The target was the Tir chaperone protein (CesT).

Target sequence: MIATIKTALNTQSISELVEEVSTILETGAGCWKVEYEKRVLFLIVDEIHDRVRIMTPILKEEDLDEDDLWEVMEANFDRSLDARYAIGDGVLWSLFLHPLTDLSRNLFLDGLDQVVTLANNFGGSYCSSDIIFGSD

Starting antibody Fv, with heavy (H:) and light (L:) chains each numbered sequentially: VH: QVQLQQSRAELARPGASVKMSCKASGYTSTDEIIQWVKQRPGQALEWIGYILVEDGYIKNNQKFKDKATLTADKSSSTAYMQLSSLTSDDSAVYYCARGPGGFKYWGQGTTLTVSS VL: DIVLTQSPAILSVTPGDSVSLSCRASQSASRSLHWYQQRSHESPRLLITYASELASGIPSRFSGNGSGTDFTLNINSVETEDFGMYFCQQKIEFPYTFGGGTKLEIK

Modelled complex:
């Protein structure tokens, strides 16, 4: 083979990128717990269902109030670019979920940043990046 | 064995721009991230940013966002850094580097001298 | 930004002495703290990664410890080749930052 096709991510290439940009805390088969930008992130690659998840916990559901819920739902509409707020297992998360097929390395690395930024902006701007769709 | 070869020393005038290069060779992974670091004489190292050679994805230090422009040529495994609007404060040795964790691989450095 | 403060700025020793160099972080760097040696007119050389892991090819007289905000590089029985500058680096958050350095010089 004269050239390697590098347009699609897989478990191995995600492992290499994660090692380059973050501190690995734990590893498993297709999953990682890492420290990135001082947040603990969980990454899961499921090649069978063609999905990658990047997620970080924000706070326990019991500590949310009704105003917080409205704010995150509104933020998901126009401020949480490719990441989003989500509730699961009694916790509010910042979550990036994408097919593994056609996920670019650029979007994967940007997805790490969006998840962190969205989590850090909870209770404030609720933005995942400098891009705000529908802003005046 | 990974090697990072940087372009030769540069002499420039204030207000000009220069573009320096860092060529990776040896067995490199498909997802090369090349770091750029500045060192003024007798001073600490400053991280400028990194570029993913495959895609051109950039993470930069905000301090250098308007000073340094990072680009790459995937076909030659070469990263570039262009410094613009040069001043005497830009006189330094510039390194490219790489490594998960600490930077295990370093280029030899490119010395930039800005003088009128 | 995380500021890394190294002390002492200059450490004068005789070959054979054992020394400890300090790096203090303004915020937790967890264990993402790395140590470099730089001899005159050379590129930096990685000594220790992740606070305590010895880089390949580095003599065992070098060791590191610490986590969070306080880190130490140890050199047991300094050799003449060890004189030069030593820098710590954090990679826990952007921008990555380096300490100001400790110069290890012959007494």
């Amino acid at each position: 083979m004269i050239a390697t096709i590098k347009t699609a991510l897989n478990t191995q290439s995600i492992s290499e990128l994660v090692e380059e940009v973050s501190t690995i805390l734990e590893t498993g088969a297709g999953c990682w717990k890492v420290e990135y930008e001082k947040r603990v992130l969980f990454l899961i690659v499921d090649e069978i269902h063609d999905r990658v998840r990047i997620m970080t916990p924000i706070l326990k559901e019991e500590d949310l109030d009704e105003d917080d819920l409205w704010e995150v739902m509104e933020a998901n509409f126009d401020r949480s670019l490719d990441a989003r707020y989500a509730i699961g297992d009694g916790v509010l998360w910042s979550l990036f979920l994408h097919p593994l097929t056609d996920l670019s390395r650029n979007l994967f690395l940007d997805g790490l940043d969006q998840v962190v930024t969205l989590a850090n902006n909870f209770g404030g701007s609720y933005c995942s990046s400098d891009i705000i769709f529908g802003s005046d | 064995q990974v090697q990072l070869q940087q372009s030769r020393a540069e002499l420039a005038r204030p207000g000009a721009s220069v573009k320096m290069s860092c060529k990776a060779s040896g067995y490199t992974s498909t997802d090369e991230i090349i770091q750029w670091v500045k060192q003024r004489p007798g001073q600490a190292l400053e991280w400028i940013g990194y570029i993913l050679v495959e895609d051109g994805y950039i993470k930069n230090n905000q301090k250098f966002k308007d000073k340094a422009t990072l680009t790459a040529d995937k076909s030659s495994s070469t990263a570039y850094m262009q410094l613009s609007s040069l001043t005497s404060d830009d006189s330094a040795v510039y390194y490219c580097a790489r490594g998960p964790g600490g930077f295990k691989y370093w280029g030899q450095g490119t010395t930039l001298t800005v003088s009128s | 930004d995380i500021v890394l403060t190294q002390s002492p700025a200059i450490l004068s020793v005789t070959p054979g002495d054992s020394v400890s160099l300090s790096c203090r972080a303004s915020q937790s760097a967890s264990r993402s703290l790395h140590w470099y040696q730089q001899r005159s007119h050379e590129s930096p050389r990685l000594l220790i990664t992740y606070a305590s892991e010895l880089a390949s090819g580095i003599p065992s007289r070098f060791s590191g410890n610490g986590s969070g905000t306080d880190f130490t590089l140890n050199i047991n029985s300094v050799e003449t080749e060890d004189f030069g500058m030593y820098f710590c680096q954090q990679k826990i958050e952007f921008p990555y930052t380096f300490g100001g350095g400790t110069k290890l010089e012959i007494k």

All structures and binding effects described here were computed from models of the interface, not measured.

## Variant 1: H:Y57L

H:Y57L replaced a CDR-H2 tyrosine that lay against target residues N106, L109 and D110 and hydrogen-bonded to D113 (target residues carry no prefix). The mutation was predicted to impair binding severely, so the starting design remained the baseline. The variant could not be placed reliably on the target. Leucine has neither a broad ring nor a hydroxyl, and probably could not cover this helical surface while reaching its acidic partner.

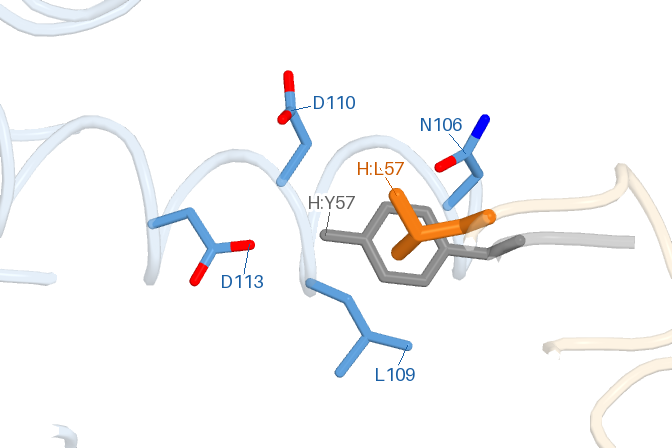
H:Y57L beside target N106, L109, D110 and D113, with the old side chain in gray, the new one in orange and target residues in blue. Throughout, dashed lines are the polar contacts of just the one model drawn; some don't hold up in repeat predictions, and the text doesn't count them.

## Variant 2: H:S29N/H:L52W/H:Y57W

This variant changed H:S29, which grazed target E16, to asparagine, and put tryptophans in place of H:L52, which rested on R105, and H:Y57, the partner of D113. It was predicted to impair binding greatly and was dropped. No dependable binding geometry emerged. Two bulky rings may have crowded CDR-H2 against the helix, though the individual effects could not be separated.

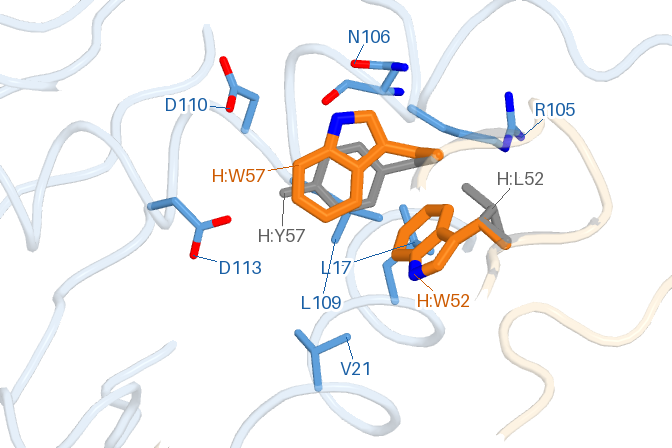
H:Y57W and H:L52W, overlaid on the baseline pose, with target L17, V21, R105, N106, L109, D110 and D113.

## Variant 3: H:E32Y

H:E32Y altered a CDR-H1 glutamate that had no stable contact with the target. It was predicted to improve binding and became part of the baseline. The tyrosine made no stable contact either, but H:L52 now touched target L17, while H:D55 lost its hydrogen bond to the R105 backbone. These shifts did not clearly explain the gain. One possibility is that removing a negative charge eased the approach to the acidic helix bearing E16, E19 and E20.

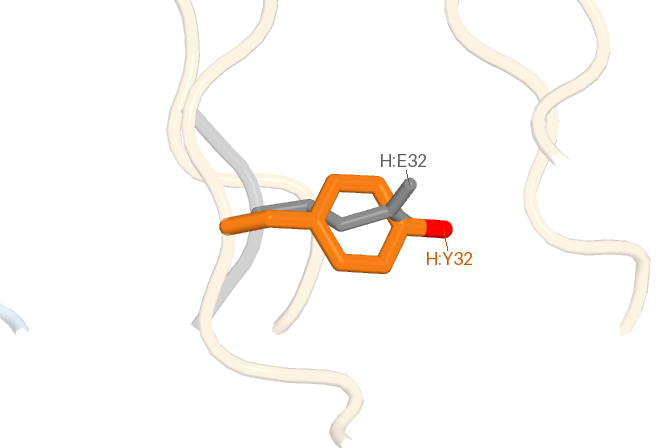
H:E32Y, with no target residue near enough to be drawn.

## Variant 4: H:K59L

H:K59L removed the CDR-H2 lysine that formed a salt bridge with target D113. A large impairment of binding was predicted, and the lysine stayed. The modelled complex was too uncertain to show new contacts. Leucine cannot pair with a carboxylate, so the loss of a charged partner for D113 was the likely cause.

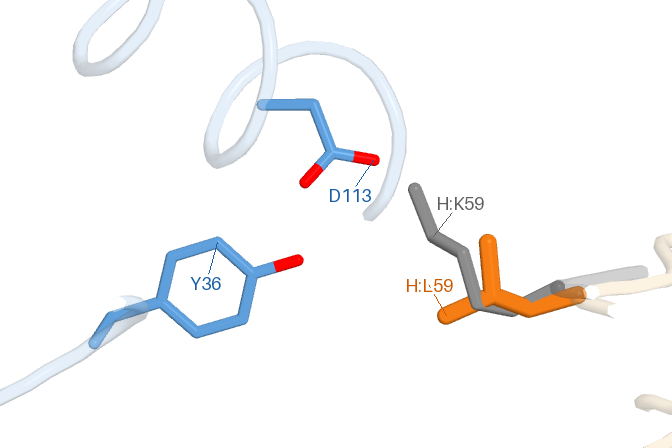
H:K59L with target Y36 and D113.

## Variant 5: H:Y57W/L:I92Q/L:F94P

Here H:Y57W, at the tyrosine bonded to target D113, accompanied two CDR-L3 mutations. L:I92 had leaned on E35 and K38, and L:F94 on Y36 and E37, each with a backbone hydrogen bond to E37. The combination was predicted to impair binding and was not kept.

H:W57 still covered N106, L109 and D110 but lacked the bond to D113. L:Q92 hydrogen-bonded to E35 but left K38, L:P94 touched only E37, and both backbone bonds disappeared; proline has no amide hydrogen to donate. Together these losses presumably outweighed the gains, which included a salt bridge from H:K59 to E37.

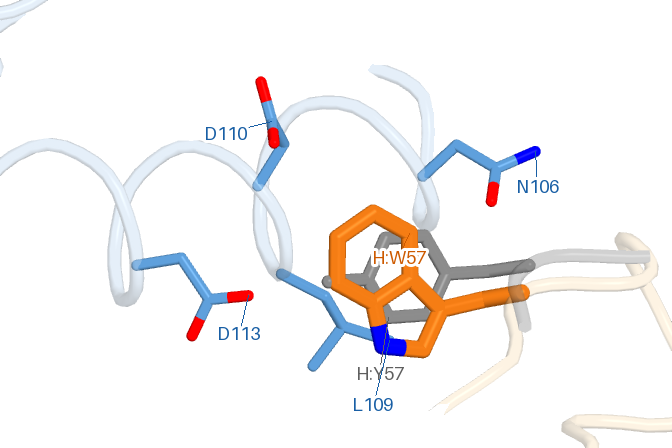
H:Y57W with target N106, L109, D110 and D113.

## Variant 6: L:E93L

L:E93L exchanged a CDR-L3 glutamate that lay against target K38 without forming a salt bridge. The leucine was predicted to improve binding and was carried forward alongside H:E32Y. It contacted both E37 and K38, and L:K91 gained a hydrogen bond to the E20 backbone. Charged residues have nonpolar stems, and leucine probably nestled against these while removing a negative charge near E37.

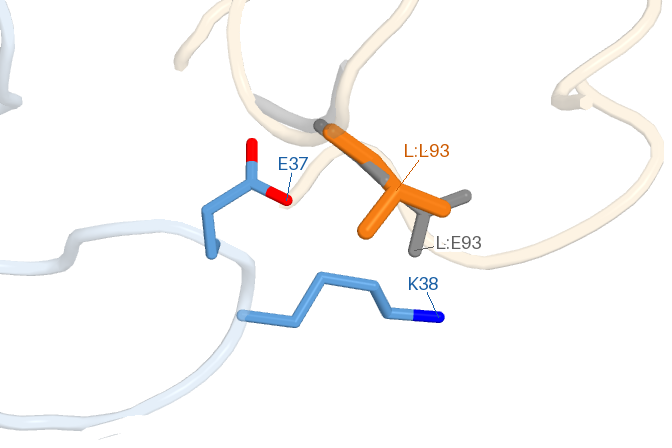
L:E93L with target E37 and K38.

## Variant 7: L:I92T

L:I92T put a smaller, polar residue where isoleucine touched target E35 and K38 and shared a backbone hydrogen bond with E37. Predicted binding was essentially unchanged, and the baseline kept isoleucine. Threonine retained only the K38 contact, and the bond from L:K91 to E20 also vanished. The lost interactions may have contributed little, or been offset in ways the contacts did not reveal.

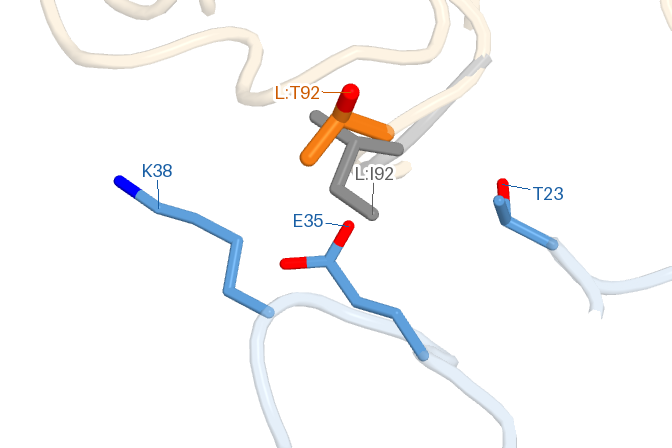
L:I92T with target T23, E35 and K38.

## Variant 8: L:Q27V/L:S30T/L:Y50P

These mutations changed three hydrogen-bonding residues. L:Q27 had bonded to target K38, L:S30 to E35, and L:Y50 to the S22 backbone while resting on T23. Together they were predicted to impair binding, leaving the baseline as it was.

L:T30 preserved the bond to E35, but L:V27 and L:P50 only brushed K38 and T23, respectively. The heavy chain's contacts also shifted: H:P100 left E19 and E20, H:G101 formed a backbone bond with E19, H:Y50 met V21, and H:L52 reached L109. The missing light-chain hydrogen bonds were a plausible cause, although no mutation could be singled out.

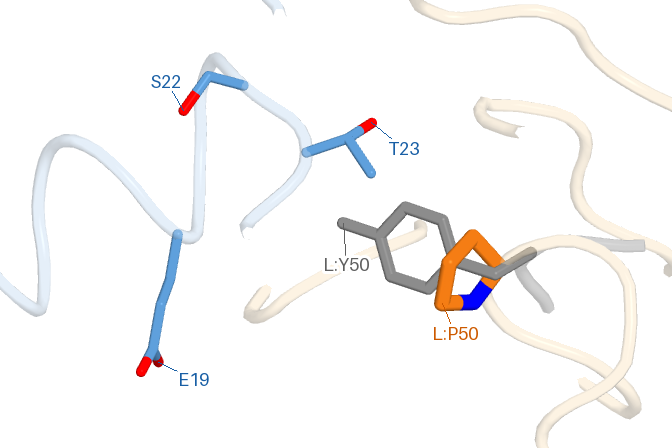
L:Y50P with target E19, S22 and T23.

## Variant 9: L:F94W

L:F94W enlarged an aromatic residue that sat against target Y36 and E37 and made a backbone hydrogen bond to E37. Tryptophan was predicted to impair binding, so phenylalanine remained. The new residue kept those interactions and even reached D113, which left the result unexplained by contacts alone. The larger ring may have intruded on the polar surroundings of D113, the partner of H:Y57 and H:K59.

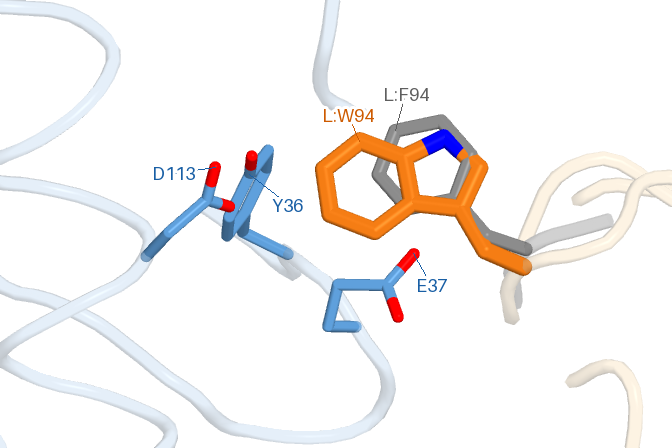
L:F94W with target Y36, E37 and D113.

## Variant 10: H:I33L/H:F103Y/L:S32T

Three conservative mutations came together. In the baseline, H:I33 only skimmed target E20 and V21, L:S32 skimmed T23, and H:F103 had no persistent contact. This variant was predicted to improve binding, and all three mutations entered the baseline.

H:L33 settled against E20 and made a backbone hydrogen bond to it, while L:T32 hydrogen-bonded to T23. H:Y103 still had no persistent contact, and L:K91 lost its bond to E20. Firming up two marginal contacts probably helped, but the credit belonged to the set as a whole.

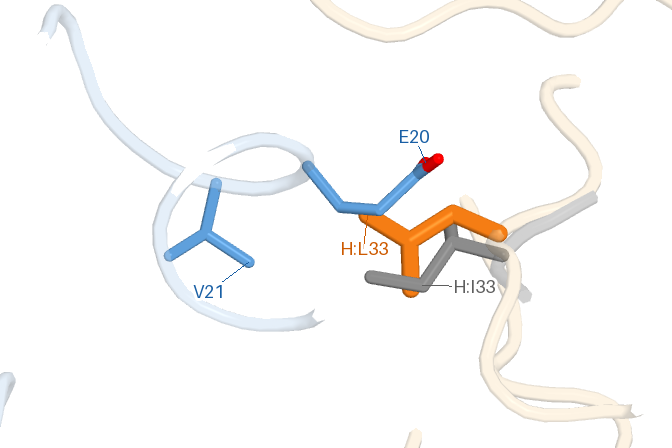
H:I33L with target E20 and V21.

## Variant 11: H:D31N/H:P100R/L:L93D

Each of these mutations altered a charge. H:D31 had formed a salt bridge with target R105 and touched L17, despite lying near the acidic E16. H:P100 had rested on E19, and L:L93 on E37 and K38. The set was predicted to impair binding sharply and was discarded. Without a trustworthy pose, the reasons remained conjecture: asparagine could not sustain the salt bridge, arginine might have reshaped CDR-H3, and aspartate returned a negative charge to the vicinity of E37.

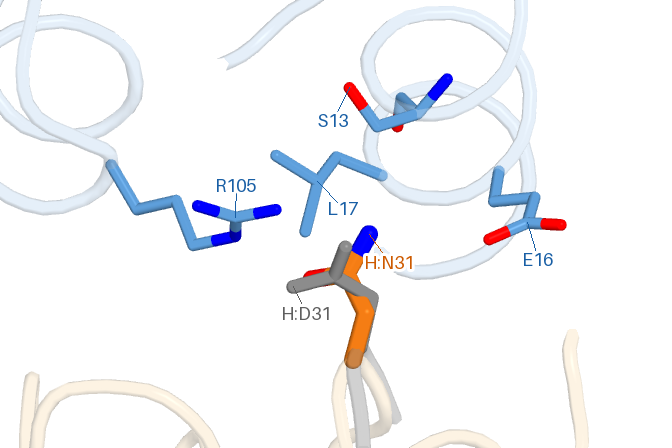
H:D31N, overlaid on the baseline pose, with target S13, E16, L17 and R105.

## Variant 12: L:L93V

L:L93V shortened the side chain lying across target E37 and K38. The change was predicted to impair binding, and leucine was retained. Valine touched the same residues, so the contacts offered no direct explanation. Being shorter and branched closer to the backbone, it may have covered them less snugly or suited the loop less well.

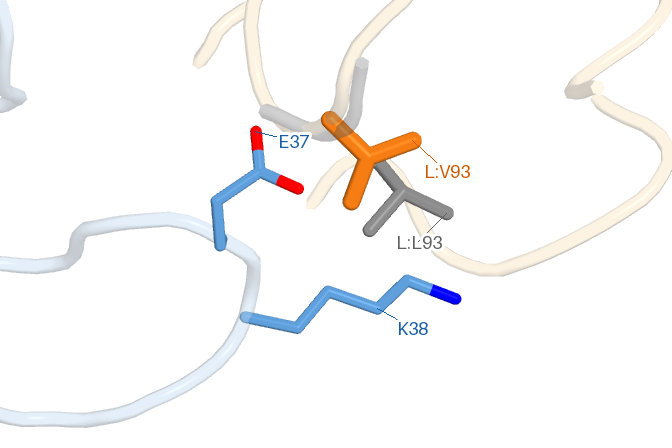
L:L93V with target E37 and K38.

## Variant 13: H:L52W/H:P100Y/L:Y96H

Larger aromatic residues replaced H:L52, which contacted target L17 and R105, and H:P100, which contacted E19. Histidine replaced L:Y96, at the fringe of V21. The prediction was for greatly impaired binding, and the baseline stood. No convincing complex was obtained. The added heavy-chain bulk may not have fitted, and losing proline may have loosened CDR-H3, though the histidine could also have contributed.

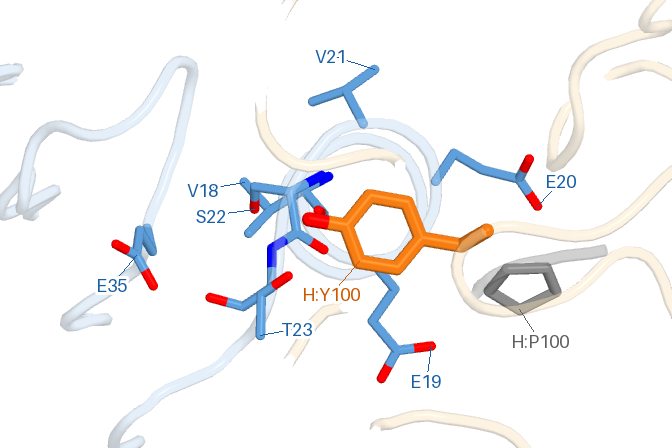
H:P100Y, overlaid on the baseline pose, with target V18 through T23 and E35.

## Variant 14: H:L52N/L:Y50F/L:Y96W

H:L52N placed a polar amide where leucine met target L17 and R105. L:Y50F removed the hydroxyl from a ring resting on T23, and L:Y96W enlarged a residue that hardly reached V21. These mutations were predicted to impair binding severely, and none was adopted. The binding orientation was unresolved. Asparagine would be expected to suit L17 and the stem of R105 poorly, but either light-chain change might have mattered as much.

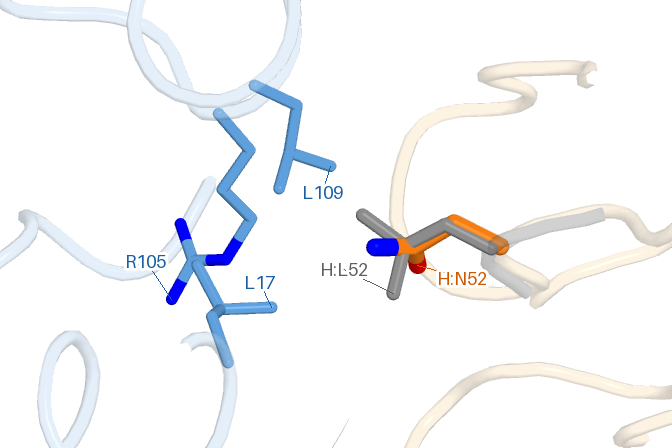
H:L52N, overlaid on the baseline pose, with target L17, R105 and L109.

## Variant 15: H:Y57R

H:Y57R introduced a positive charge where tyrosine covered target N106 and L109 and hydrogen-bonded to D113. Despite the acidic residues nearby, arginine was predicted to impair binding heavily, and tyrosine stayed. The model gave no reliable new contacts. As with leucine at this position, the result suggested a need for a flat ring with a well-placed polar tip, which a flexible charged chain could not supply.

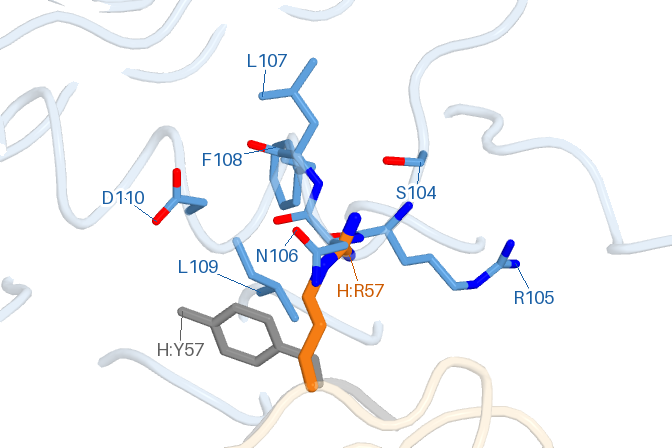
H:Y57R, overlaid on the baseline pose, with target S104 through D110.

## Variant 16: H:Y32F

H:Y32F removed the hydroxyl from a tyrosine that by now lightly touched target E20. Binding was predicted to stay about the same, and the baseline kept tyrosine. Phenylalanine made the same faint contact, while L:R31 gained a hydrogen bond to the backbone of target I24. The hydroxyl thus seemed dispensable, consistent with the earlier gain arising from loss of the glutamate or addition of a ring.

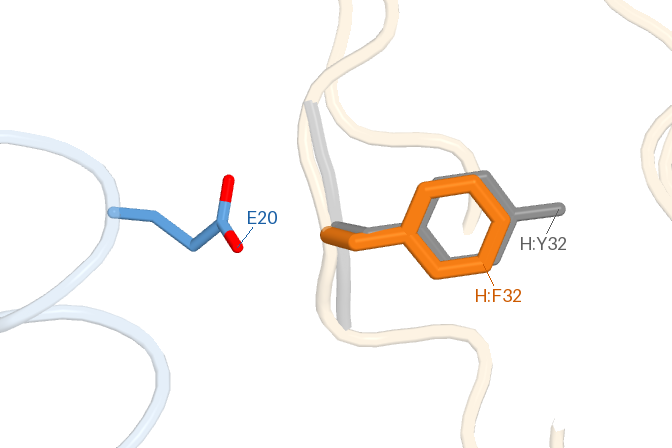
H:Y32F with target E20.

## Variant 17: H:Y50R/H:Y57F/L:S30N

H:Y50R added a charge at a position that grazed target V21, H:Y57F removed the hydroxyl bonded to D113, and L:S30N lengthened the residue bonded to E35. The variant was predicted to impair binding by a wide margin and was set aside. Its position on the target was too uncertain to interpret. Losing the D113 bond would fit the other H:Y57 substitutions, but an arginine near the nonpolar V21 or a disturbed bond to E35 could also have been responsible.

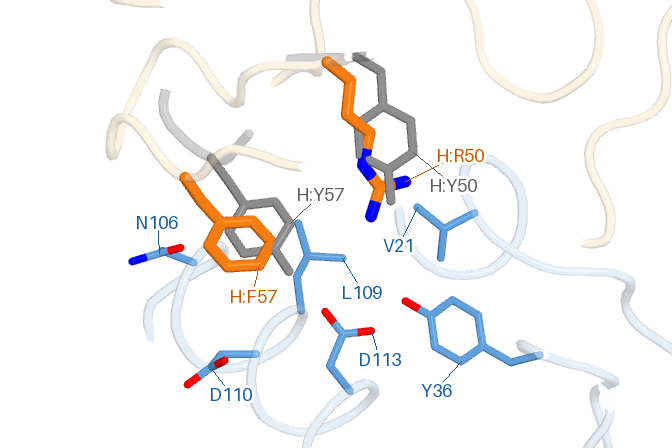
H:Y57F and H:Y50R with target V21, Y36, N106, L109, D110 and D113.

## What the predictions favored

The best design was variant 10, which carried H:E32Y/H:I33L/H:F103Y/L:S32T/L:E93L. Together these mutations were predicted to improve binding greatly over the starting antibody, and the interface was modelled with confidence.

Final sequence: VH: QVQLQQSRAELARPGASVKMSCKASGYTSTDYLIQWVKQRPGQALEWIGYILVEDGYIKNNQKFKDKATLTADKSSSTAYMQLSSLTSDDSAVYYCARGPGGYKYWGQGTTLTVSS VL: DIVLTQSPAILSVTPGDSVSLSCRASQSASRTLHWYQQRSHESPRLLITYASELASGIPSRFSGNGSGTDFTLNINSVETEDFGMYFCQQKILFPYTFGGGTKLEIK

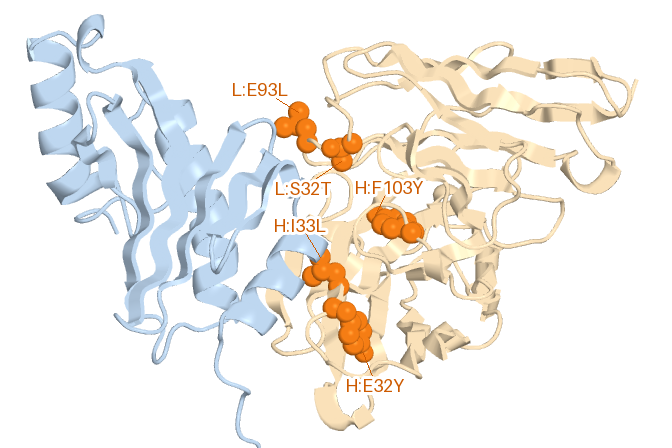
The whole final complex, with the target in pale blue, the binder in pale orange and the side chains that differ from the start as orange spheres.

On the target's helices, the predictions favored tyrosine at H:57, covering N106 and L109 and bonding to D113, and a positive lysine at H:59, also paired with D113. Single mutations made these the best-supported anchors. Around them, the best design kept salt bridges from H:D31 to R105 and from H:R98 to E20, with compact nonpolar residues in between: H:L52 on L17 and R105, H:L33 on E20, and H:P100 on E19. Their individual contributions were not isolated. At H:32, either tyrosine or phenylalanine appeared preferable to glutamate.

Along target E35 to K38, the predictions favored leucine at L:93 and phenylalanine at L:94, while L:92 tolerated threonine as well as isoleucine. Neutral polar side chains completed the light-chain interface, with L:Q27 bonding to K38, L:S30 to E35, and L:T32 to T23, on which the ring of L:Y50 also rested.

The predictions argued against stripping D113 of its partners, placing acids at H:32 or L:93, shortening L:L93 or enlarging L:F94. Combinations that replaced H:L52 or H:P100 also fared poorly. Predicted gains came from leaving the anchors intact, replacing unpaired acidic residues and making conservative changes at loose contacts.